Designing a nanobody against the viral A-type inclusion protein from Fulvivirga

The target is the viral A-type inclusion protein from Fulvivirga, possibly one domain of it: MNHLIKFFTLSICLLAISCAGNKTQEEANSTEESELPKEEQIEKSLYDEVMAVHDEMMPKMESMMEIKGRLIEMSDSLREAGKATESSVYVSAVDKIEGADEAMMGWMRQFKPNMEGMSHQEKVDYLTTQKNKMDSVKVVMQVAISNGDSLLSN
The starting nanobody, numbered sequentially along the chain shown: QVQLVESGGGLVQAGGSLRLSCAASRRLFILNPMAWFRQAPGKEREFVAKISYTGSPITYGDSVKGRFTISRDNAEYLVYLQMDSLKPEDTAVYYCAAESQRPVGRGFDISYYWGQGTQVTVSS

Predicted complex (target, then binder):
């Protein structure tokens, strides 16, 4: 029995409009014209800012899982040795990692890349808000990773 | 390396209680949120509950919220599902699962490691 579980959130695929003439059927010539309406240029620039932060931080999710596993190993070892106070520091660091993971995954679940039904100003406001949220996610991830790395380098 | 074994299923009267247990391999247990699903005859597998390693957050399916409690014993690599106020509609095979999330491009894939399942039958 094949239990292939599909995505629970939308994958955000930014189609690369290639300089070699690769085109989507919908946006076949918009990028090559370099003359998108001013409003669309602003929207695209803001969208790219949001996605730049996302794309920078997404690969660090694997690092977070590795760090989490090692923190749990340290916590378990200390608890078995009767060092509950020391163990609890590692549990706290695991909690920060789990919170950071949920911050990124939660953001991805609610982000609406197509912004259907929004006016120009609504898209600008939405993307500005989403950029602030992604900046916050980045900080939460960086703090969790740095904290975990510091504990593991002892 | 990947083993999940459920136990504690059985026949119970409506209004009764039952506790399911899941023994998991250490690696699977520490790296993944642990979950329970169920599948009634002729139906698709339905999410029941999920719990992270630190025990928070906990998520429940709407149909079991308030009646079922998921918990974990991190020292013994055990996950429990306490089922109270059972109804005939809760009759199903219950599966322990470990939820694996992996970034793929700009999204992620979700996959599950499954146990063999344990039958719960709630009679009226």

Every structure and every effect on binding described here is a plausible estimate computed by a prediction model; none has been measured in a laboratory.

1. Q: Asp109 lies near the end of the binder's CDR3 and has no steady contact with the target. What does Asp109Glu, which lengthens the side chain but keeps its negative charge, do?
A: Predicted affinity is essentially unchanged, so the parent sequence stays as it is. Glu109 only grazes the target's Leu4. The pose shifts, and the binder's Thr54 no longer packs against Glu98. The mildness of the change probably reflects the retained charge at a position with little role in contact.

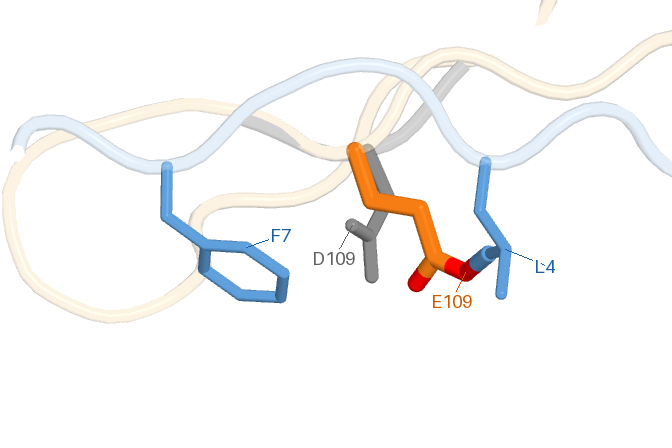
Close-up of Asp109Glu, with the old side chain in gray, the new one in orange and the target's Leu4 and Phe7 in blue. Throughout, dashed lines are the polar contacts of just the one model drawn; only those that persist from model to model count as bonds in the text.

2. Q: Tyr53, in CDR2, packs on the target's Ile72, while its backbone hydrogen-bonds to Glu98. Can a small aliphatic side chain serve here, as in Tyr53Val?
A: Predicted affinity decreases sharply, and the parent sequence is kept. The model finds no binding arrangement it trusts, so no new contacts can be read. Valine is much smaller than tyrosine and has no aromatic ring, which probably leaves Ile72 poorly covered.

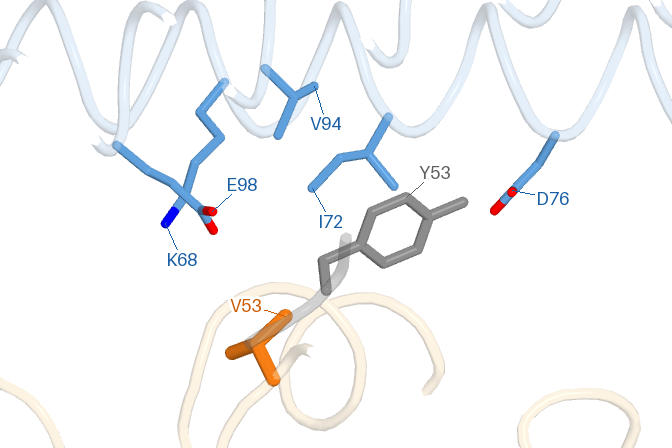
Close-up of Tyr53Val, with the target's Lys68, Ile72, Asp76, Val94 and Glu98.

3. Q: Next along CDR2, Thr54 packs on the target's Val94, Asp95 and Glu98. It hydrogen-bonds to both acids, and its backbone also bonds to Glu98. What happens with Thr54Asp?
A: The substitution brings a large drop in predicted affinity and is not carried forward. The model no longer gives a reliable pose. The likely reason is charge: an aspartate here would sit near two target residues that are also negative.

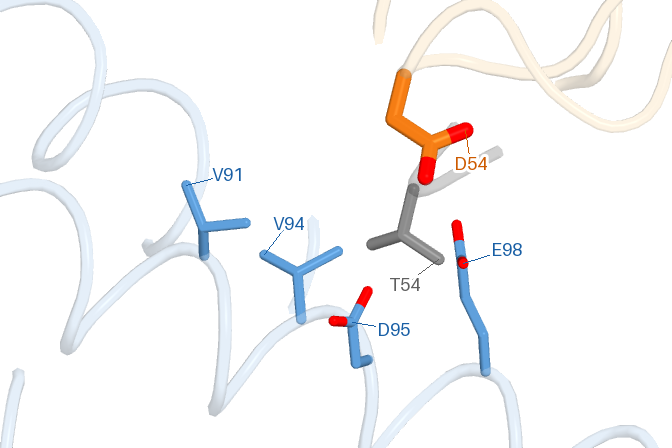
Close-up of Thr54Asp, with the target's Val91, Val94, Asp95 and Glu98.

4. Q: Ile30, in CDR1, packs on the target's Ile72, with acidic Asp76 nearby. What does the polar side chain of Ile30Gln change?
A: Hardly anything: predicted affinity stays about level, and the parent sequence remains. Gln30 still packs on Ile72 and gains a hydrogen bond to Asp76, but the binder's Arg26 loses its salt bridge with that same aspartate. One polar interaction seems to stand in for another.

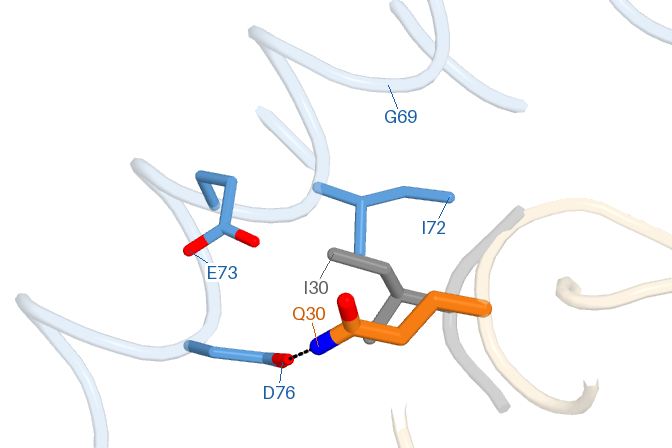
Close-up of Ile30Gln, with the target's Gly69, Ile72, Glu73 and Asp76.

5. Q: Pro103, in the middle of CDR3, packs on the target's Met58. How does a long, positively charged side chain fare there, as in Pro103Arg?
A: Predicted affinity decreases, so proline stays. No dependable pose emerges, which leaves the new contacts unknown. A plausible reason is that a charged group is poorly suited to the nonpolar surface of Met58.

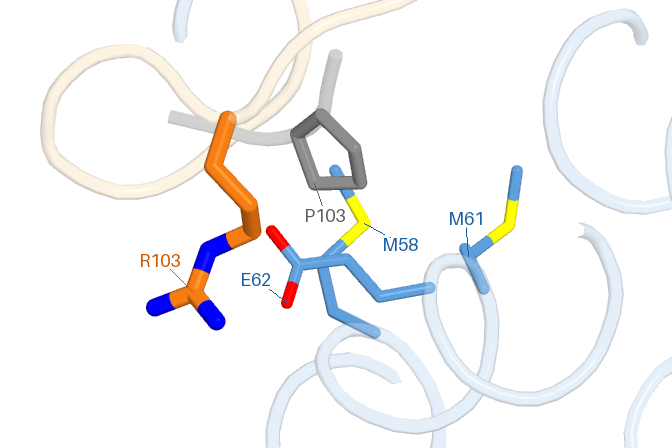
Close-up of Pro103Arg, laid onto the earlier design's pose, with the target's Met58, Met61 and Glu62.

6. Q: Back at Tyr53, which packs on Ile72 and bonds to Glu98 through its backbone, what does a smaller, more polar ring do in Tyr53His?
A: The design loses predicted affinity, and the parent sequence is retained. Again the model cannot place the binder with confidence. Histidine keeps an aromatic ring, but its smaller size and greater polarity probably make it a weaker partner for Ile72.

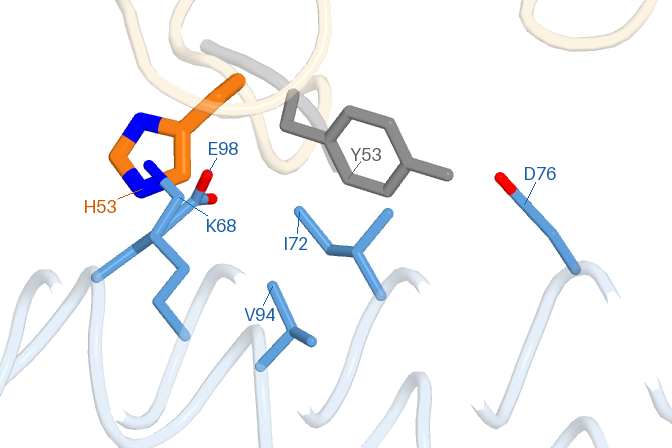
Close-up of Tyr53His on the starting sequence, with the target's Lys68, Ile72, Asp76, Val94 and Glu98.

7. Q: Pro103 still packs on the target's Met58. What if the side chain is long, flexible and uncharged, as in Pro103Met?
A: Predicted affinity increases, and Pro103Met joins the parent sequence. Met103 packs on both Met58 and Pro59. The pose also shifts, and the binder's Gln101 gains a hydrogen bond to Asp101. A longer nonpolar side chain probably suits this greasy patch, though the shift may contribute too.

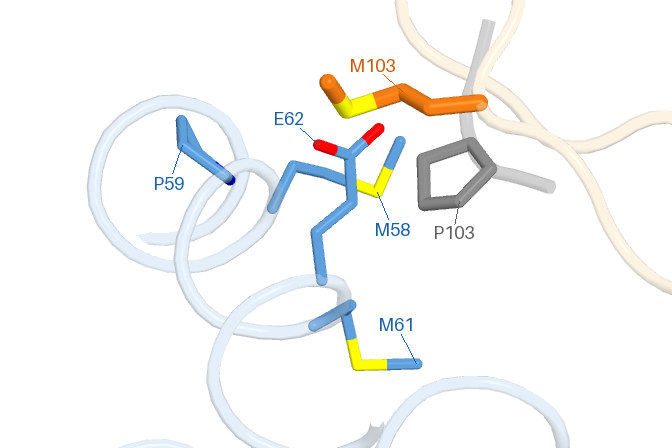
Close-up of Pro103Met, with the target's Met58, Pro59, Met61 and Glu62.

8. Q: Gly105, also in CDR3, only brushes the target's Met58. Does a large aromatic side chain find a place there, in Gly105Phe?
A: Predicted affinity holds steady, and glycine is kept. Phe105 makes no steady target contact, but the pose moves. Leu31 now packs on Met65, Lys50 pairs with Glu102 and Glu99 pairs with Arg109. In exchange, Gln101 leaves Met105, Met103 leaves Pro59, and the backbone of Arg106 loses its hydrogen bond to His54. These gains and losses may roughly cancel.

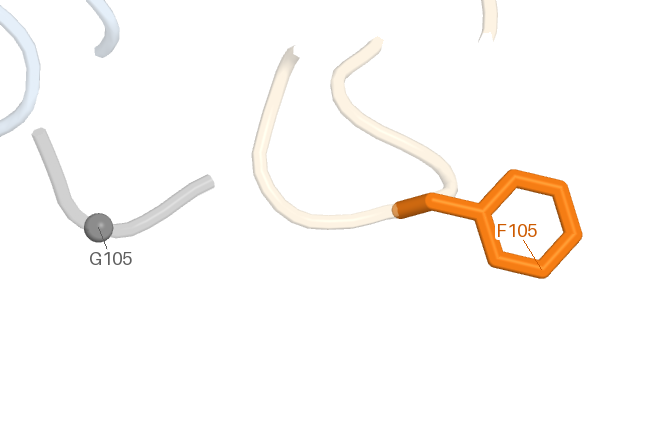
Close-up of Gly105Phe, with the old binder laid onto the new pose and no target residue near enough to be drawn.

9. Q: Ser52, in CDR2, hydrogen-bonds to the target's Glu98. What does one extra methyl group do, in Ser52Thr?
A: Predicted affinity increases, and Ser52Thr is carried forward. Thr52 keeps the hydrogen bond to Glu98, and no other contact is seen to change. The contacts therefore don't explain the gain.

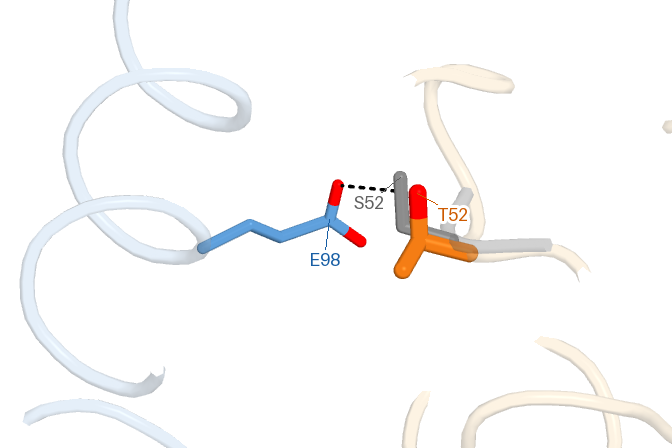
Close-up of Ser52Thr, with the target's Glu98.

10. Q: The parent sequence now carries Met103 and Thr52, while Tyr53 keeps its packing on Ile72 and its backbone bond to Glu98. How does Tyr53His behave in this new setting?
A: It causes a steep fall in predicted affinity, and tyrosine stays. As before, the model offers no trustworthy pose. The explanation suggested earlier still fits: histidine is smaller and more polar than the ring it replaces.

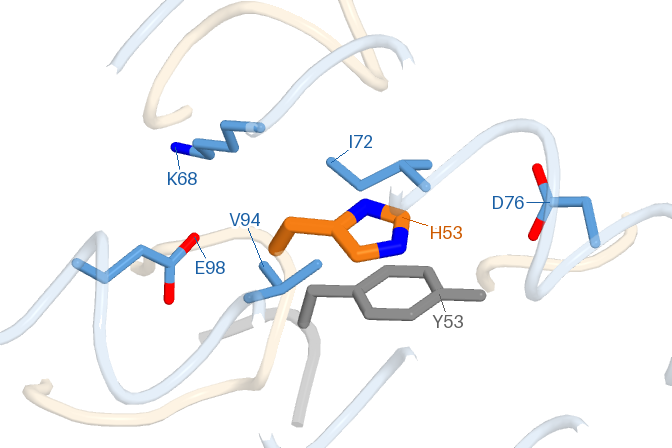
Close-up of Tyr53His on the updated parent sequence, with the target's Lys68, Ile72, Asp76, Val94 and Glu98.

11. Q: Arg106, in CDR3, packs on the target's Met51 and Asp55 and forms a salt bridge with Asp55, while its backbone bonds to His54. What remains after Arg106Gly?
A: Very little: predicted affinity decreases sharply, and arginine is kept. Gly106 has no steady target contact. The pose shifts, costing Thr54's packing on Glu98, Met103's on Met58 and Phe108's on Met105. Leu31 gains a backbone bond to Lys68 and Lys50 pairs with Glu102, but Lys50 also comes near the like-charged Arg109. Losing the positive charge opposite Asp55 is the likeliest cause.

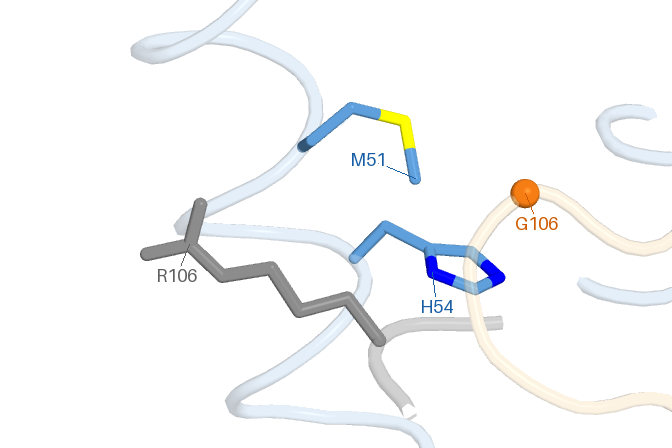
Close-up of Arg106Gly, with the old binder laid onto the new pose and the target's Met51 and His54.

12. Q: Tyr53Phe removes only the hydroxyl group from the side chain that packs on Ile72. Does the ring suffice?
A: Apparently not, since predicted affinity decreases and the parent sequence stands. Yet Phe53 still packs on Ile72, and its backbone still bonds to Glu98. The hydroxyl seems to matter, but the listed contacts don't show why.

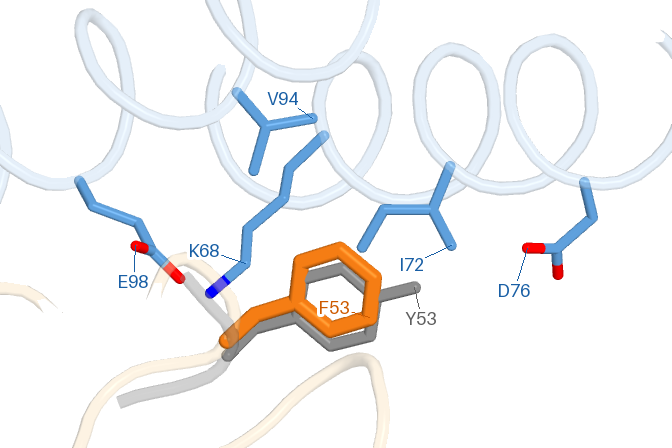
Close-up of Tyr53Phe, with the target's Lys68, Ile72, Asp76, Val94 and Glu98.

13. Q: Ser56, in CDR2, lies at the edge of the target's acidic Asp95 and Glu98, touching both only lightly. What does a positive charge add, in Ser56Lys?
A: No real change in predicted affinity follows, and serine stays. Lys56 touches the same two acids just as lightly, while the binder's Ile110 now packs on Ile5. The opposite charge probably stays too loosely engaged to count for much.

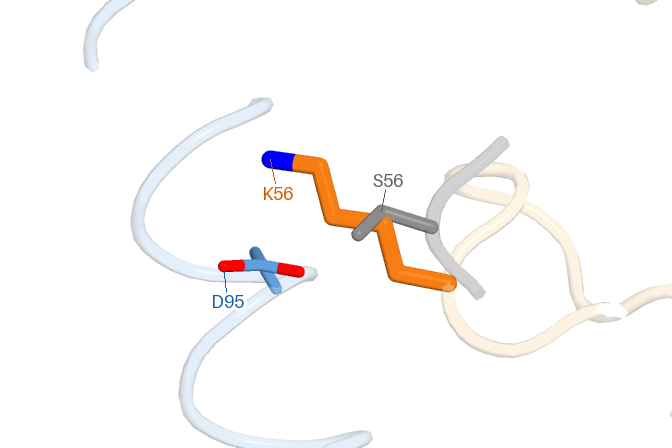
Close-up of Ser56Lys, with the target's Asp95.

14. Q: Arg26, in CDR1, forms a salt bridge with the target's Asp76. Can a nonpolar side chain take its place, in Arg26Leu?
A: Predicted affinity drops a great deal, and arginine is retained. Leu26 makes no steady contact with the target. Leucine has no charge to offer Asp76, which probably accounts for much of the loss.

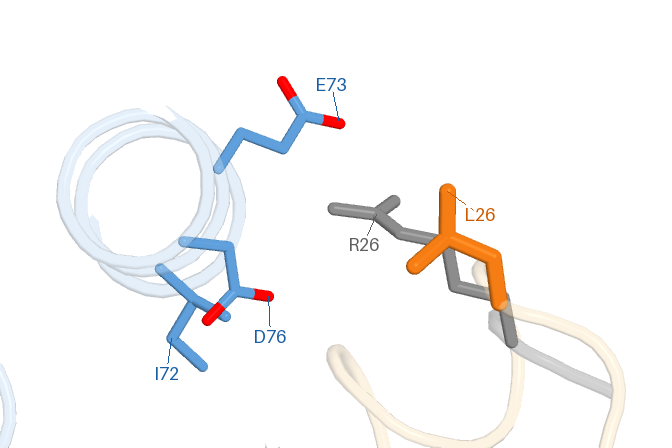
Close-up of Arg26Leu, with the target's Ile72, Glu73 and Asp76.

15. Q: Thr54 uses both side chain and backbone, packing on Val94, Asp95 and Glu98 and hydrogen-bonding to the two acids. What does Thr54Gly leave behind?
A: Predicted affinity decreases, so threonine stays. Only the backbone bond to Glu98 survives at this position. The pose shifts, Tyr53 gains a hydrogen bond to Asp76, and Phe108 no longer packs on Met61. The missing side-chain contacts are the probable reason.

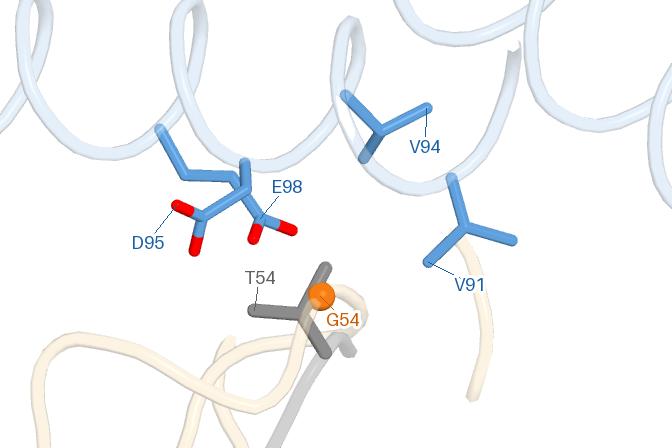
Close-up of Thr54Gly, with the target's Val91, Val94, Asp95 and Glu98.

16. Q: Thr52 hydrogen-bonds to the target's Glu98. What does a longer, negatively charged side chain do, in Thr52Glu?
A: The result is a marked decrease in predicted affinity, and the parent sequence is unchanged. Glu52 packs against Glu98, placing like charges close together. Tyr53 gains a hydrogen bond to Asp76, but this evidently doesn't compensate. Repulsion between the two glutamates is the likely problem.

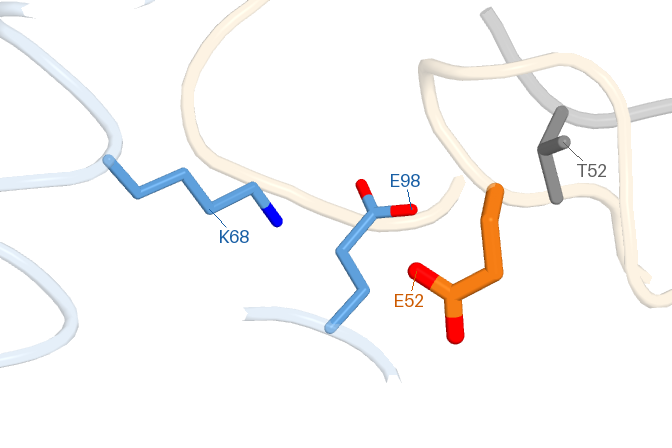
Close-up of Thr52Glu, with the target's Lys68 and Glu98.

17. Q: Gln101, in CDR3, hydrogen-bonds to the target's Asp101 and packs on Met105. What changes when it carries a positive charge, in Gln101Arg?
A: Predicted affinity increases strongly, and Gln101Arg enters the parent sequence. Arg101 forms a salt bridge with Asp101, though the packing on Met105 is gone and the pose shifts. Pairing opposite charges probably outweighs the lost packing.

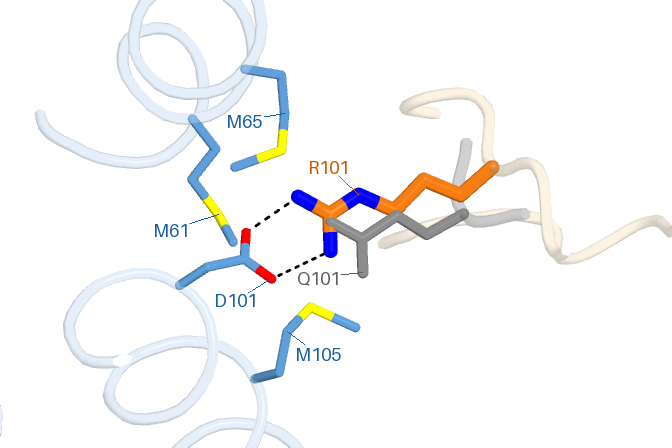
Close-up of Gln101Arg, with the target's Met61, Met65, Asp101 and Met105.

18. Q: Ile30 packs on the target's Ile72. Does a much larger aromatic side chain do more, in Ile30Trp?
A: Predicted affinity is about the same, and isoleucine stays. Trp30 packs on Ile72, Glu73 and Asp76 and hydrogen-bonds to Asp76. The pose shifts, however, and Arg26 loses its salt bridge with Asp76. The broader contact may simply offset that loss.

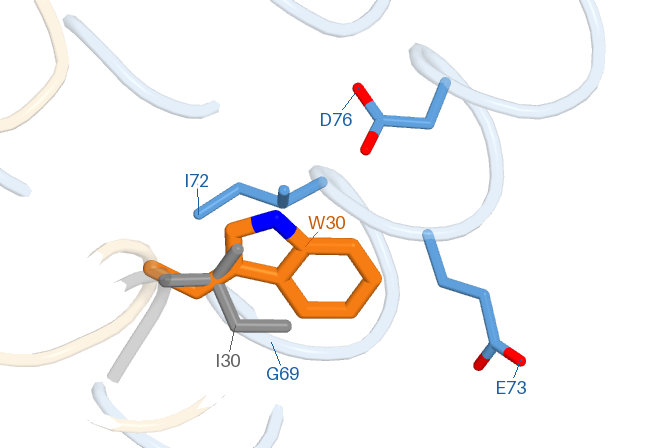
Close-up of Ile30Trp, with the target's Gly69, Ile72, Glu73 and Asp76.

The best design overall carries Pro103Met, Ser52Thr and Gln101Arg, and its predicted affinity is far higher than that of the starting nanobody: QVQLVESGGGLVQAGGSLRLSCAASRRLFILNPMAWFRQAPGKEREFVAKITYTGSPITYGDSVKGRFTISRDNAEYLVYLQMDSLKPEDTAVYYCAAESRRMVGRGFDISYYWGQGTQVTVSS

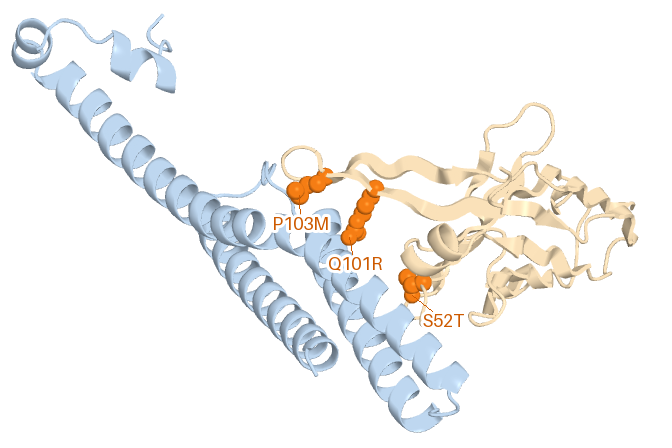
The whole final complex, with the target in pale blue, the binder in pale orange and the side chains that differ from the start as orange spheres.

What this target wants from a binder

The predictions favor a binder that answers the target's acidic, helical surface with well-placed positive charge. Arginine is favored at position 26 facing Asp76, at 101 facing Asp101 and at 106 facing Asp55. Leucine at 26 and glycine at 106 both cost a great deal.

In CDR2, the predictions favor small, uncharged side chains that can hydrogen-bond: threonine at 52, beside Glu98, and at 54, beside Asp95 and Glu98. Acidic residues at either position are strongly disfavored, and glycine at 54 gives up useful contacts. Position 53 favors tyrosine over valine, histidine and phenylalanine, so an aromatic ring alone isn't enough.

Position 103 favors methionine against Met58 and disfavors arginine, though part of methionine's benefit may come from the shifted pose. Position 30 is tolerant: isoleucine, glutamine and tryptophan score alike, perhaps because new contacts with Asp76 come at Arg26's expense. The substitutions tried at 56, 105 and 109 make little difference. Whether any of these designs truly binds remains to be tested.